# Side-chain replacements in a nanobody against FliS

The target was the flagellar secretion chaperone FliS from Betaproteobacteria: MNMTAAIKAYSNVAIESKTHSSDPHKLILMLYQGALLSIASAKNQMMRNEIAAKGKSISQAIAIINEGLKASLDMKVGAPLVQNLSDLYDYMCQRLLVANMKNDTAILDEVSTLLIDLRGAWEGIRPIEARPQTNSPQQPAAKMPLVYGRM

The starting nanobody, numbered sequentially rather than by an antibody scheme, was: QVQLVESGGGLVQPGGSLRLSCAASGRTRFGNIILNMAWFRQAPGQGLEAVATINLLTGSTYYADSVKGRFTISRDNSKNTLYLQMNSLRAEDTAVYYCAARVVGSGPSGYWGQGTLVTVSS

All structures and binding outcomes described here were computed predictions, and none was measured in an experiment.

## R29P/N36T/P108Q

The R29P/N36T/P108Q mutant was predicted to be harmful, so the starting design remained the template. In CDR1, Pro29 gave up the arginine's hydrogen bond to target Tyr91 and salt bridge to Glu110. In CDR3, Gln108 lost the proline's backbone hydrogen bond with target Glu129. Thr36 gained packing against target Ile128, apparently too little to compensate.

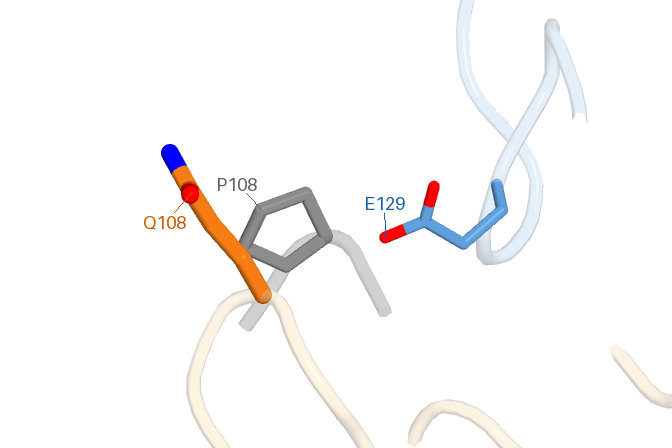
P108Q beside target Glu129, with the old side chain gray, the new one orange and the target blue. Each close-up shows one of several predicted models, with close polar atoms joined by dashes; the text counts only contacts that most of the models share.

## F30P/N36Y

F30P/N36Y was predicted to be helpful and became the template. Asn36 had only grazed FliS, whereas the larger tyrosine lay against target Ala121, Arg126 and Ile128 and hydrogen-bonded to the Gly120 backbone. Pro30 surrendered most of the phenylalanine's packing with target Leu88, Tyr91 and Leu114, and binder Arg29 lost its polar contacts. The tyrosine seemed the likelier source of the gain, though proline may also have helped by stiffening CDR1.

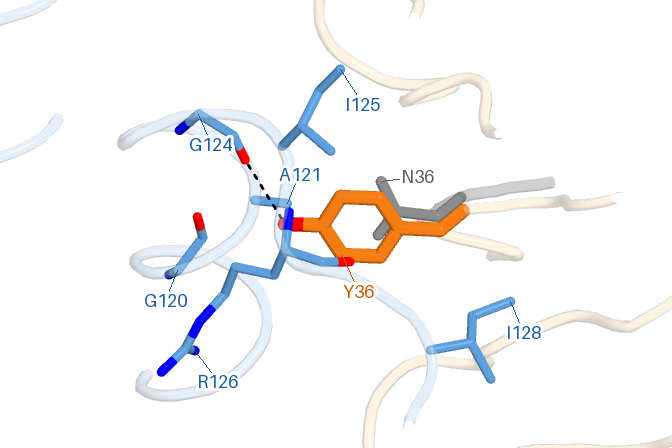
N36Y among target Gly120, Ala121, Arg126 and Ile128.

## I33F/G105N

The prediction for I33F/G105N was harmful, and the template was kept. In CDR1, Phe33 retained the isoleucine's contacts with target Asn84, Leu85 and Leu88 and added Leu81 and Leu118. In CDR3, Asn105 kept a backbone hydrogen bond to target Asp117 and reached Thr113. Binder Arg29 and Val104 came away from target Tyr91 and Leu88, respectively, but the contacts did not clearly explain the result.

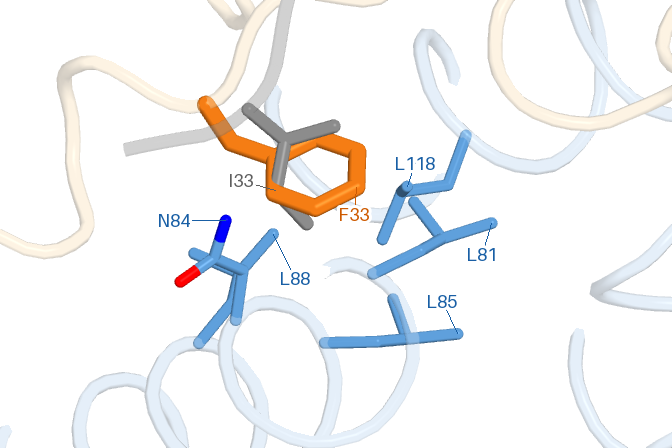
I33F with target Leu81, Asn84, Leu85, Leu88 and Leu118.

## L35N/N55M/Y111I

L35N/N55M/Y111I was predicted to be very harmful and was discarded. The nanobody could not be placed reliably, leaving only the old contacts to interpret. Binder Leu35 had rested on target Asp117 and Ala121, while Asn55 in CDR2 had hydrogen-bonded to the target backbone at Ala121 and Gly124. Making the first polar and the second nonpolar plausibly spoiled both interactions. Binder Tyr111 had made no lasting contact.

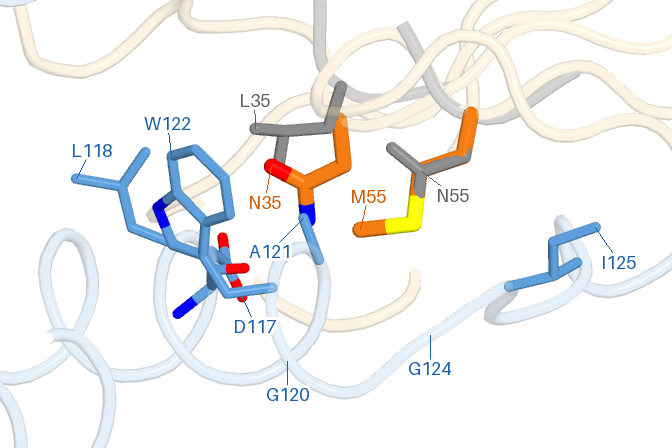
N55M and L35N, laid onto the template's pose, near target Asp117, Ala121 and Gly124.

## I33F/S109F

I33F/S109F was predicted to be harmless but no improvement, so it was not carried forward. Phe33 again reached target Leu81. In CDR3, Phe109 exchanged the serine's contact with target Arg131 for packing and a backbone hydrogen bond at Glu129. Binder Thr53 and Tyr62 also engaged FliS, while Tyr36 and Phe40 left target Ile128, so gains and losses may have cancelled.

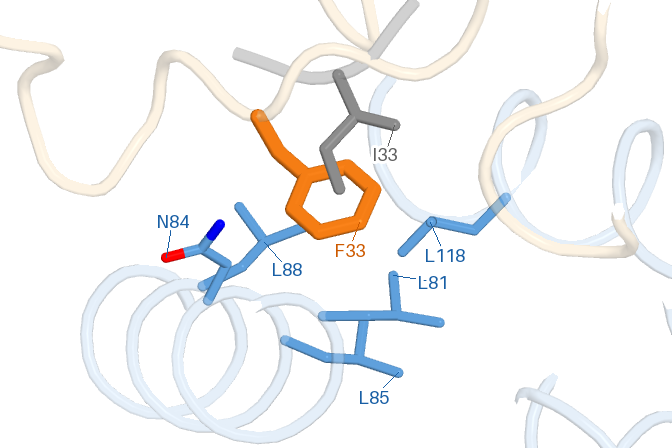
I33F beside target Leu81, Asn84, Leu85 and Leu88.

## L56H/S109Y

Predicted to be harmful, L56H/S109Y was dropped. His56 in CDR2 only brushed target Leu81, as the leucine had, and residue 109 moved from target Arg131 to Pro127. Binder Tyr36, Phe40 and Ala100 all lost their hold on target Ile128, which may have been the main cost.

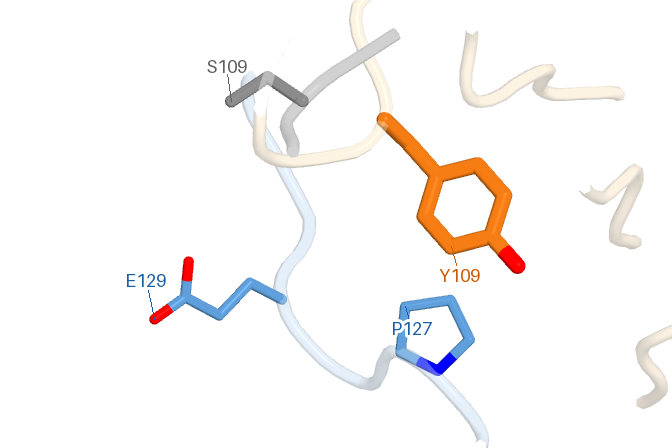
S109Y near target Pro127 and Glu129, with the old binder laid onto the new pose.

## I33H/Y111W

The I33H/Y111W mutant was predicted to be severely harmful and was rejected. His33 hydrogen-bonded to the backbone of target Asn84 and still met Leu88, but lost the isoleucine's packing with Asn84 and Leu85. A polar ring probably suited this leucine-rich surface poorly. Binder residue 111 had no stable contact in either form, although an indirect effect remained possible.

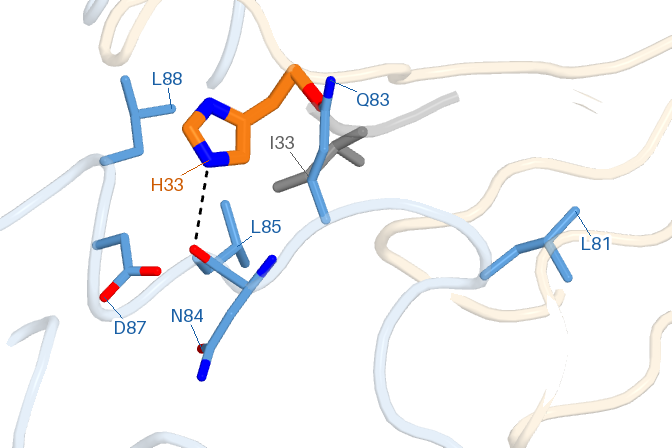
I33H with target Asn84, Leu85 and Leu88.

## G31I/I33F/G105N

G31I/I33F/G105N was predicted to be helpful, and all three replacements entered the template. Gly31 in CDR1 had merely skimmed FliS, whereas isoleucine settled against target Tyr91. Phe33 again added target Leu81 and Leu118, and Asn105 lay against target Thr113 and Leu114. Because I33F/G105N alone had been unfavorable on the same template, G31I made the difference in this combination, probably by giving the Tyr91 ring a hydrophobic partner.

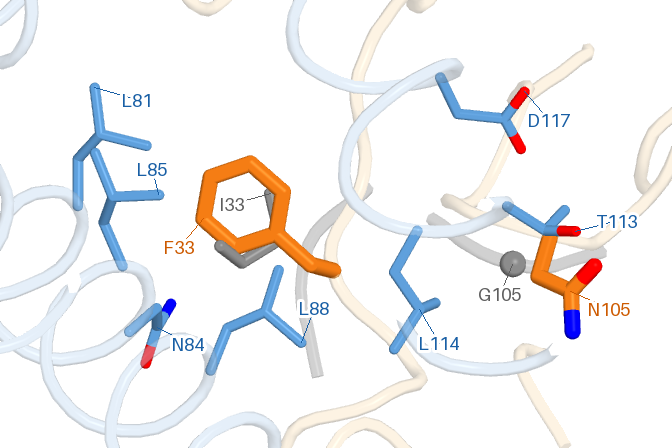
I33F and G105N with target Leu81, Leu85, Leu88, Thr113, Leu114 and Asp117.

## I31L/N55S/L56H

I31L/N55S/L56H was predicted to do great harm, and the template stood. Leu31 kept target Tyr91 and added Leu114, while His56 stayed at the margin of target Leu81. The clearest loss was the hydrogen bond from binder Asn55 to the backbone of target Ala121. Serine may have been too short to make it, though this replacement was not tested alone.

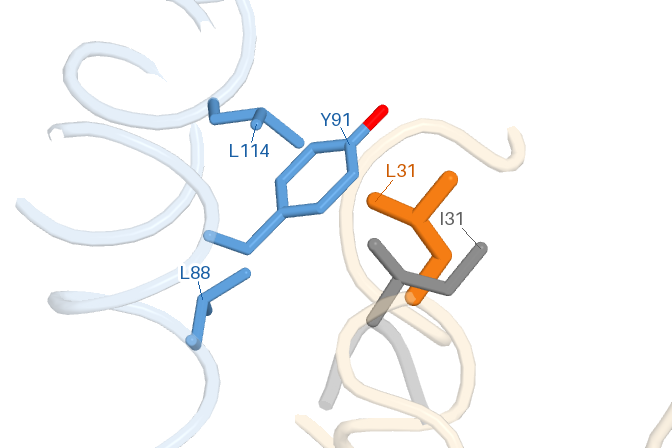
I31L beside target Leu88, Tyr91 and Leu114.

## I31M/Y36L/L57V

The prediction for I31M/Y36L/L57V was very harmful, and it was set aside. Met31 and Val57 preserved their predecessors' contacts. Leu36, however, kept only target Pro127, losing the tyrosine's packing with Ala121, Arg126 and Ile128 and its hydrogen bond, by then to the Ile125 backbone. Binder Arg102 also released target Arg126. This target loop seemed to favor tyrosine's reach and hydroxyl group.

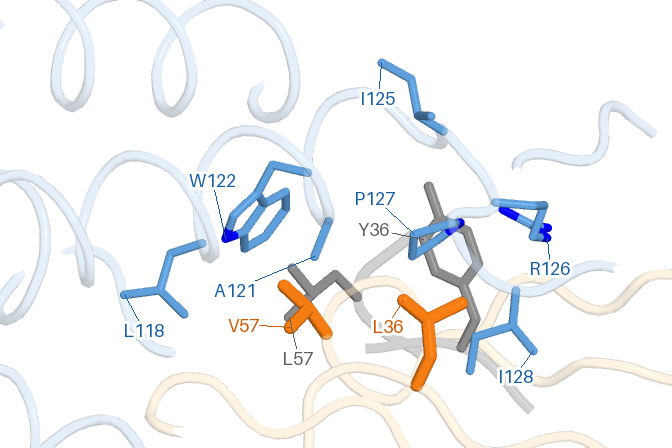
Y36L and L57V with target Ala121, Trp122 and Ile125 through Ile128.

## T58N/P108F

T58N/P108F was predicted to be harmful and was not retained. In CDR2, Asn58 traded packing against target Trp122 for a hydrogen bond to the Ala121 backbone. Phe108 found no consistent partner, whereas proline had both packed and paired backbones with target Glu129. The rigid proline may have held CDR3 in a suitable shape.

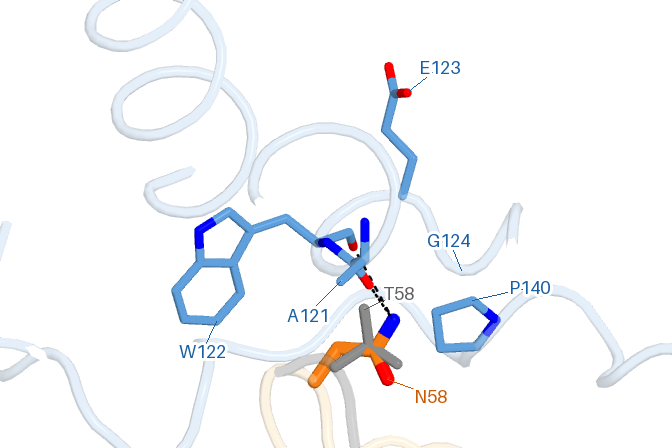
T58N near target Ala121 and Trp122, with the old binder superposed on the new pose.

## P30H/S109Y

Predicted to be strongly harmful, P30H/S109Y left the template unchanged. His30 kept target Tyr91 but exchanged Asp87 for Leu88, and Tyr109 leaned on target Pro127 where serine had made only glancing contacts. The damage may have arisen elsewhere as the nanobody moved: its Leu35 lost target Leu118, and its Tyr36 lost target Arg126 and Ile128.

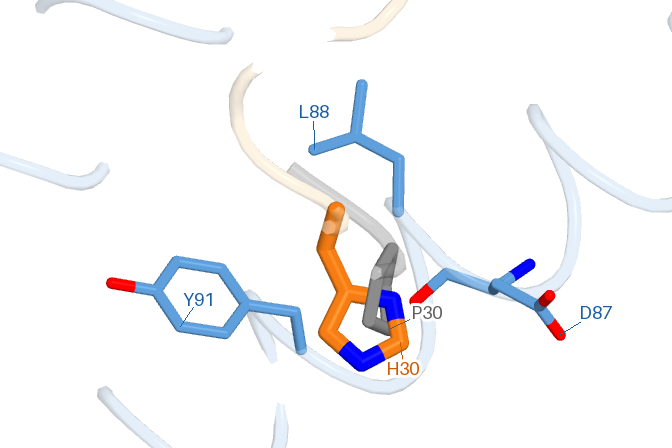
P30H beside target Asp87, Leu88 and Tyr91.

## I31W/V104A/S109T

The I31W/V104A/S109T mutant was predicted to be harmful and was dropped. Trp31 lost the isoleucine's contact with target Tyr91, perhaps because it was too bulky. In CDR3, Ala104 scarcely reached target Leu114 and Asp117, which valine had covered. A new contact between Thr109 and target Arg131 apparently did not make up for this.

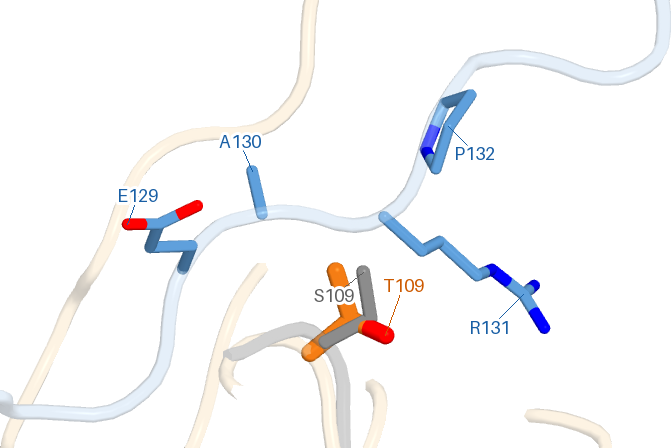
S109T near target Glu129 and Arg131, with the old binder laid onto the new pose.

## T58V/A100M

T58V/A100M was predicted to do harm, so the template remained. Val58 met target Trp122 much as threonine had. Met100 in CDR3, despite its length, made less contact with target Ile128 than alanine. Binder Arg102 and Pro108 also lost hydrogen bonds to target Arg126 and Glu129, respectively, suggesting that the extra bulk displaced CDR3.

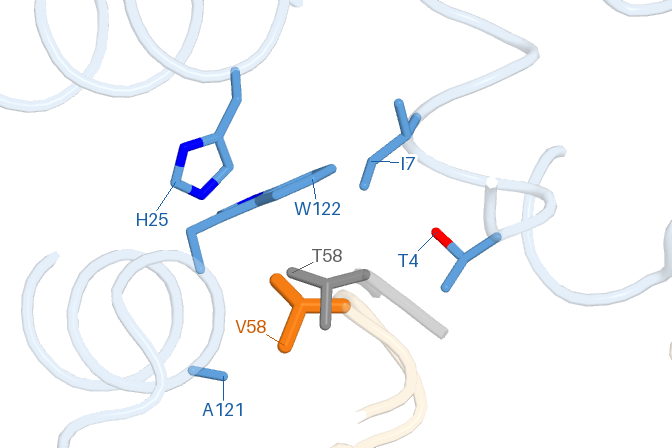
T58V with target His25, Ala121 and Trp122.

## T58L/G107S/S109F

T58L/G107S/S109F was predicted to be helpful and became the template. Leu58 stayed on target Trp122, and Ser107 just grazed target Glu129. Phe109 spread across target Pro127, Glu129 and Ala130, adding a backbone hydrogen bond to Glu129. Binder Thr53 gained target Ala130, and binder Tyr62 gained target Gly124 and Arg126, while contacts with Ile128 were lost. A similar rearrangement had accompanied I33F/S109F without a net gain, so Phe109 could not be given sole credit.

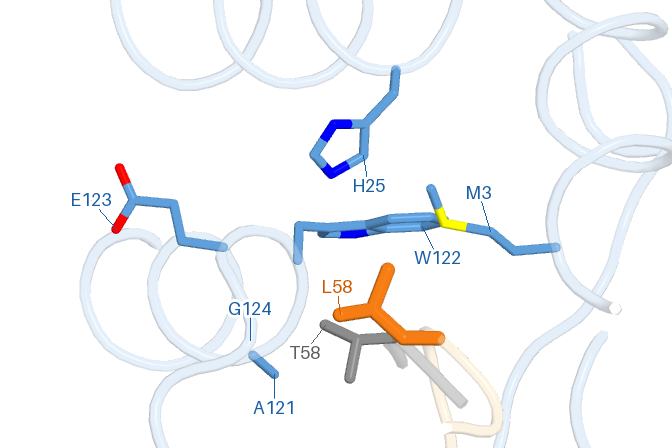
T58L near target His25, Ala121 and Trp122, with the old binder superposed on the new pose.

## F33Y/L57M/G110F

F33Y/L57M/G110F was predicted to be very harmful and was rejected. Each new side chain added packing: Tyr33 with target Leu81, Met57 with target Leu118, and Phe110 with target Pro127. However, binder Arg102 lost its salt bridge to target Asp117, and binder Leu35 left target Leu118. Those losses, or the cost of placing a hydroxyl among leucines, may have outweighed the added surface.

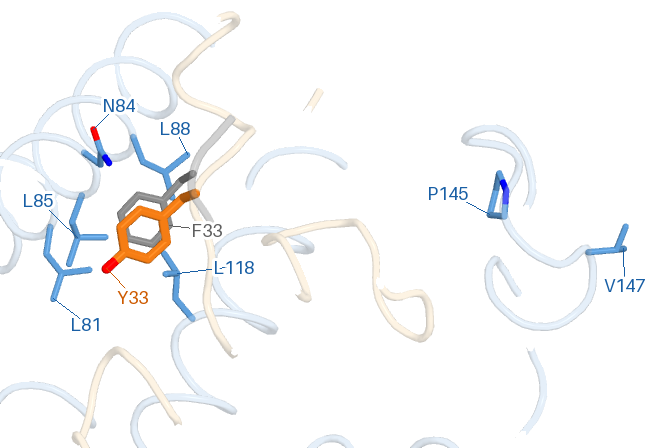
F33Y among target Leu81, Asn84, Leu85, Leu88 and Leu118.

## L35N/L56Q/A101E

The prediction for L35N/L56Q/A101E was severely harmful, and it was discarded. No dependable model of the complex emerged. Binder Leu35 had covered target Asp117, Leu118 and Ala121, whereas binder Leu56 and Ala101 had made little or no contact. Both mutants containing L35N thus behaved alike, pointing to a need for a hydrophobic residue there, although the charge of Glu101 could also have disturbed CDR3.

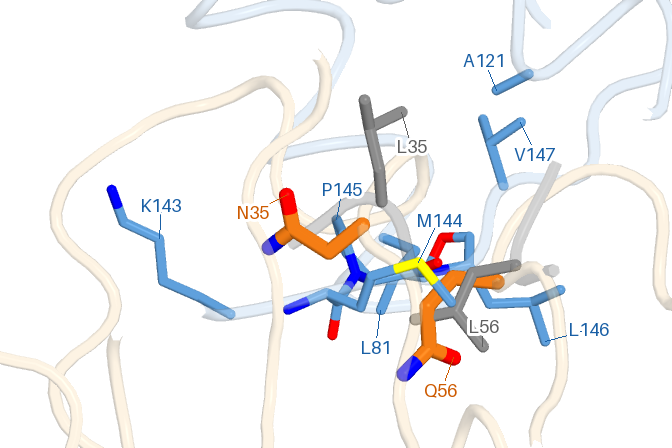
L35N and L56Q, laid onto the template's pose, near target Leu81, Ala121 and Leu146.

## F33I/L58T/P108E

F33I/L58T/P108E was predicted to be harmful and was not adopted. Restoring Ile33 exchanged target Leu118 for Leu81, while the restored Thr58 still met target Trp122. Residue 108 swapped a faint contact with target Glu129 for another with Asn135. Binder Leu35 slipped off target Asp117 and Ala121, so the smaller side chains at 33 and 58 may have seated the nanobody less well.

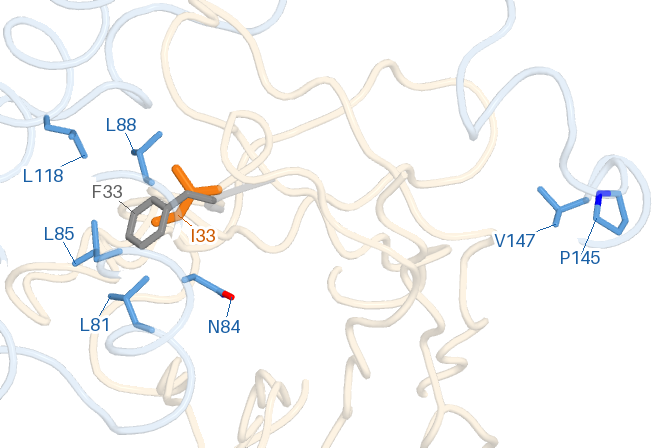
F33I with target Leu81, Leu85, Leu88 and Leu118.

## F30P/G31I/I33F/N36Y/T58L/G105N/G107S/S109F

The best design overall carried these eight replacements. It was predicted to be far better than the starting nanobody, and its interface was modelled with confidence.

Its sequence was: QVQLVESGGGLVQPGGSLRLSCAASGRTRPINFILYMAWFRQAPGQGLEAVATINLLLGSTYYADSVKGRFTISRDNSKNTLYLQMNSLRAEDTAVYYCAARVVNSSPFGYWGQGTLVTVSS

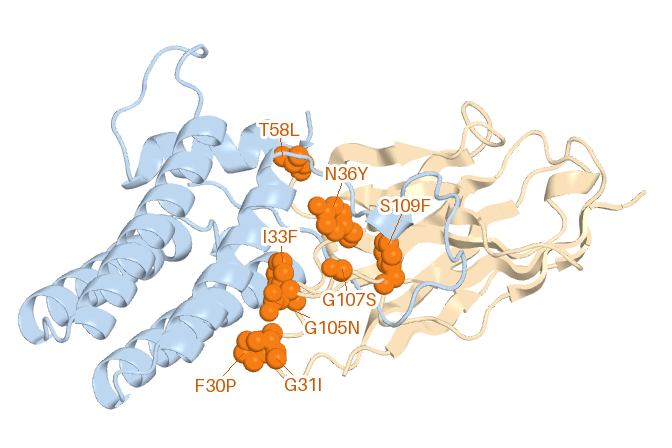
The whole final complex, with FliS pale blue, the nanobody pale orange and the side chains that differ from the start as orange spheres.

## What the predictions favored against FliS

The predictions favored hydrophobic side chains of suitable size along the FliS helices. Binder Ile31 lay on target Tyr91, Phe33 on target Leu85, Leu88 and Leu118, and Leu35 and Val104 on the target stretch from Leu114 to Ala121. Binder Leu57 and Leu58 covered target Trp122. Only the benefit of Ile31 was isolated, and only alongside Phe33 and Asn105.

Around the target segment from Gly124 to Ala130, the favored design used aromatic residues that combined packing with hydrogen bonds, namely its Tyr36, Tyr62 and Phe109. Polar anchors completed the interface: binder Asn55 bonded to the backbone of target Ala121, the backbone of binder Asn105 bonded to target Asp117, and binder Arg27 and Arg102 formed salt bridges with target Asp87 and Asp117, respectively.

The predictions disfavored mutants with polar groups at binder positions 33 or 35, serine or methionine at 55, leucine at 36, alanine at 104, tyrosine at 109, tryptophan at 31, methionine at 100, or any of the tested replacements of Pro108. Each came with other changes, so these warnings were inferences. Extra packing alone was often not enough when established contacts were lost elsewhere.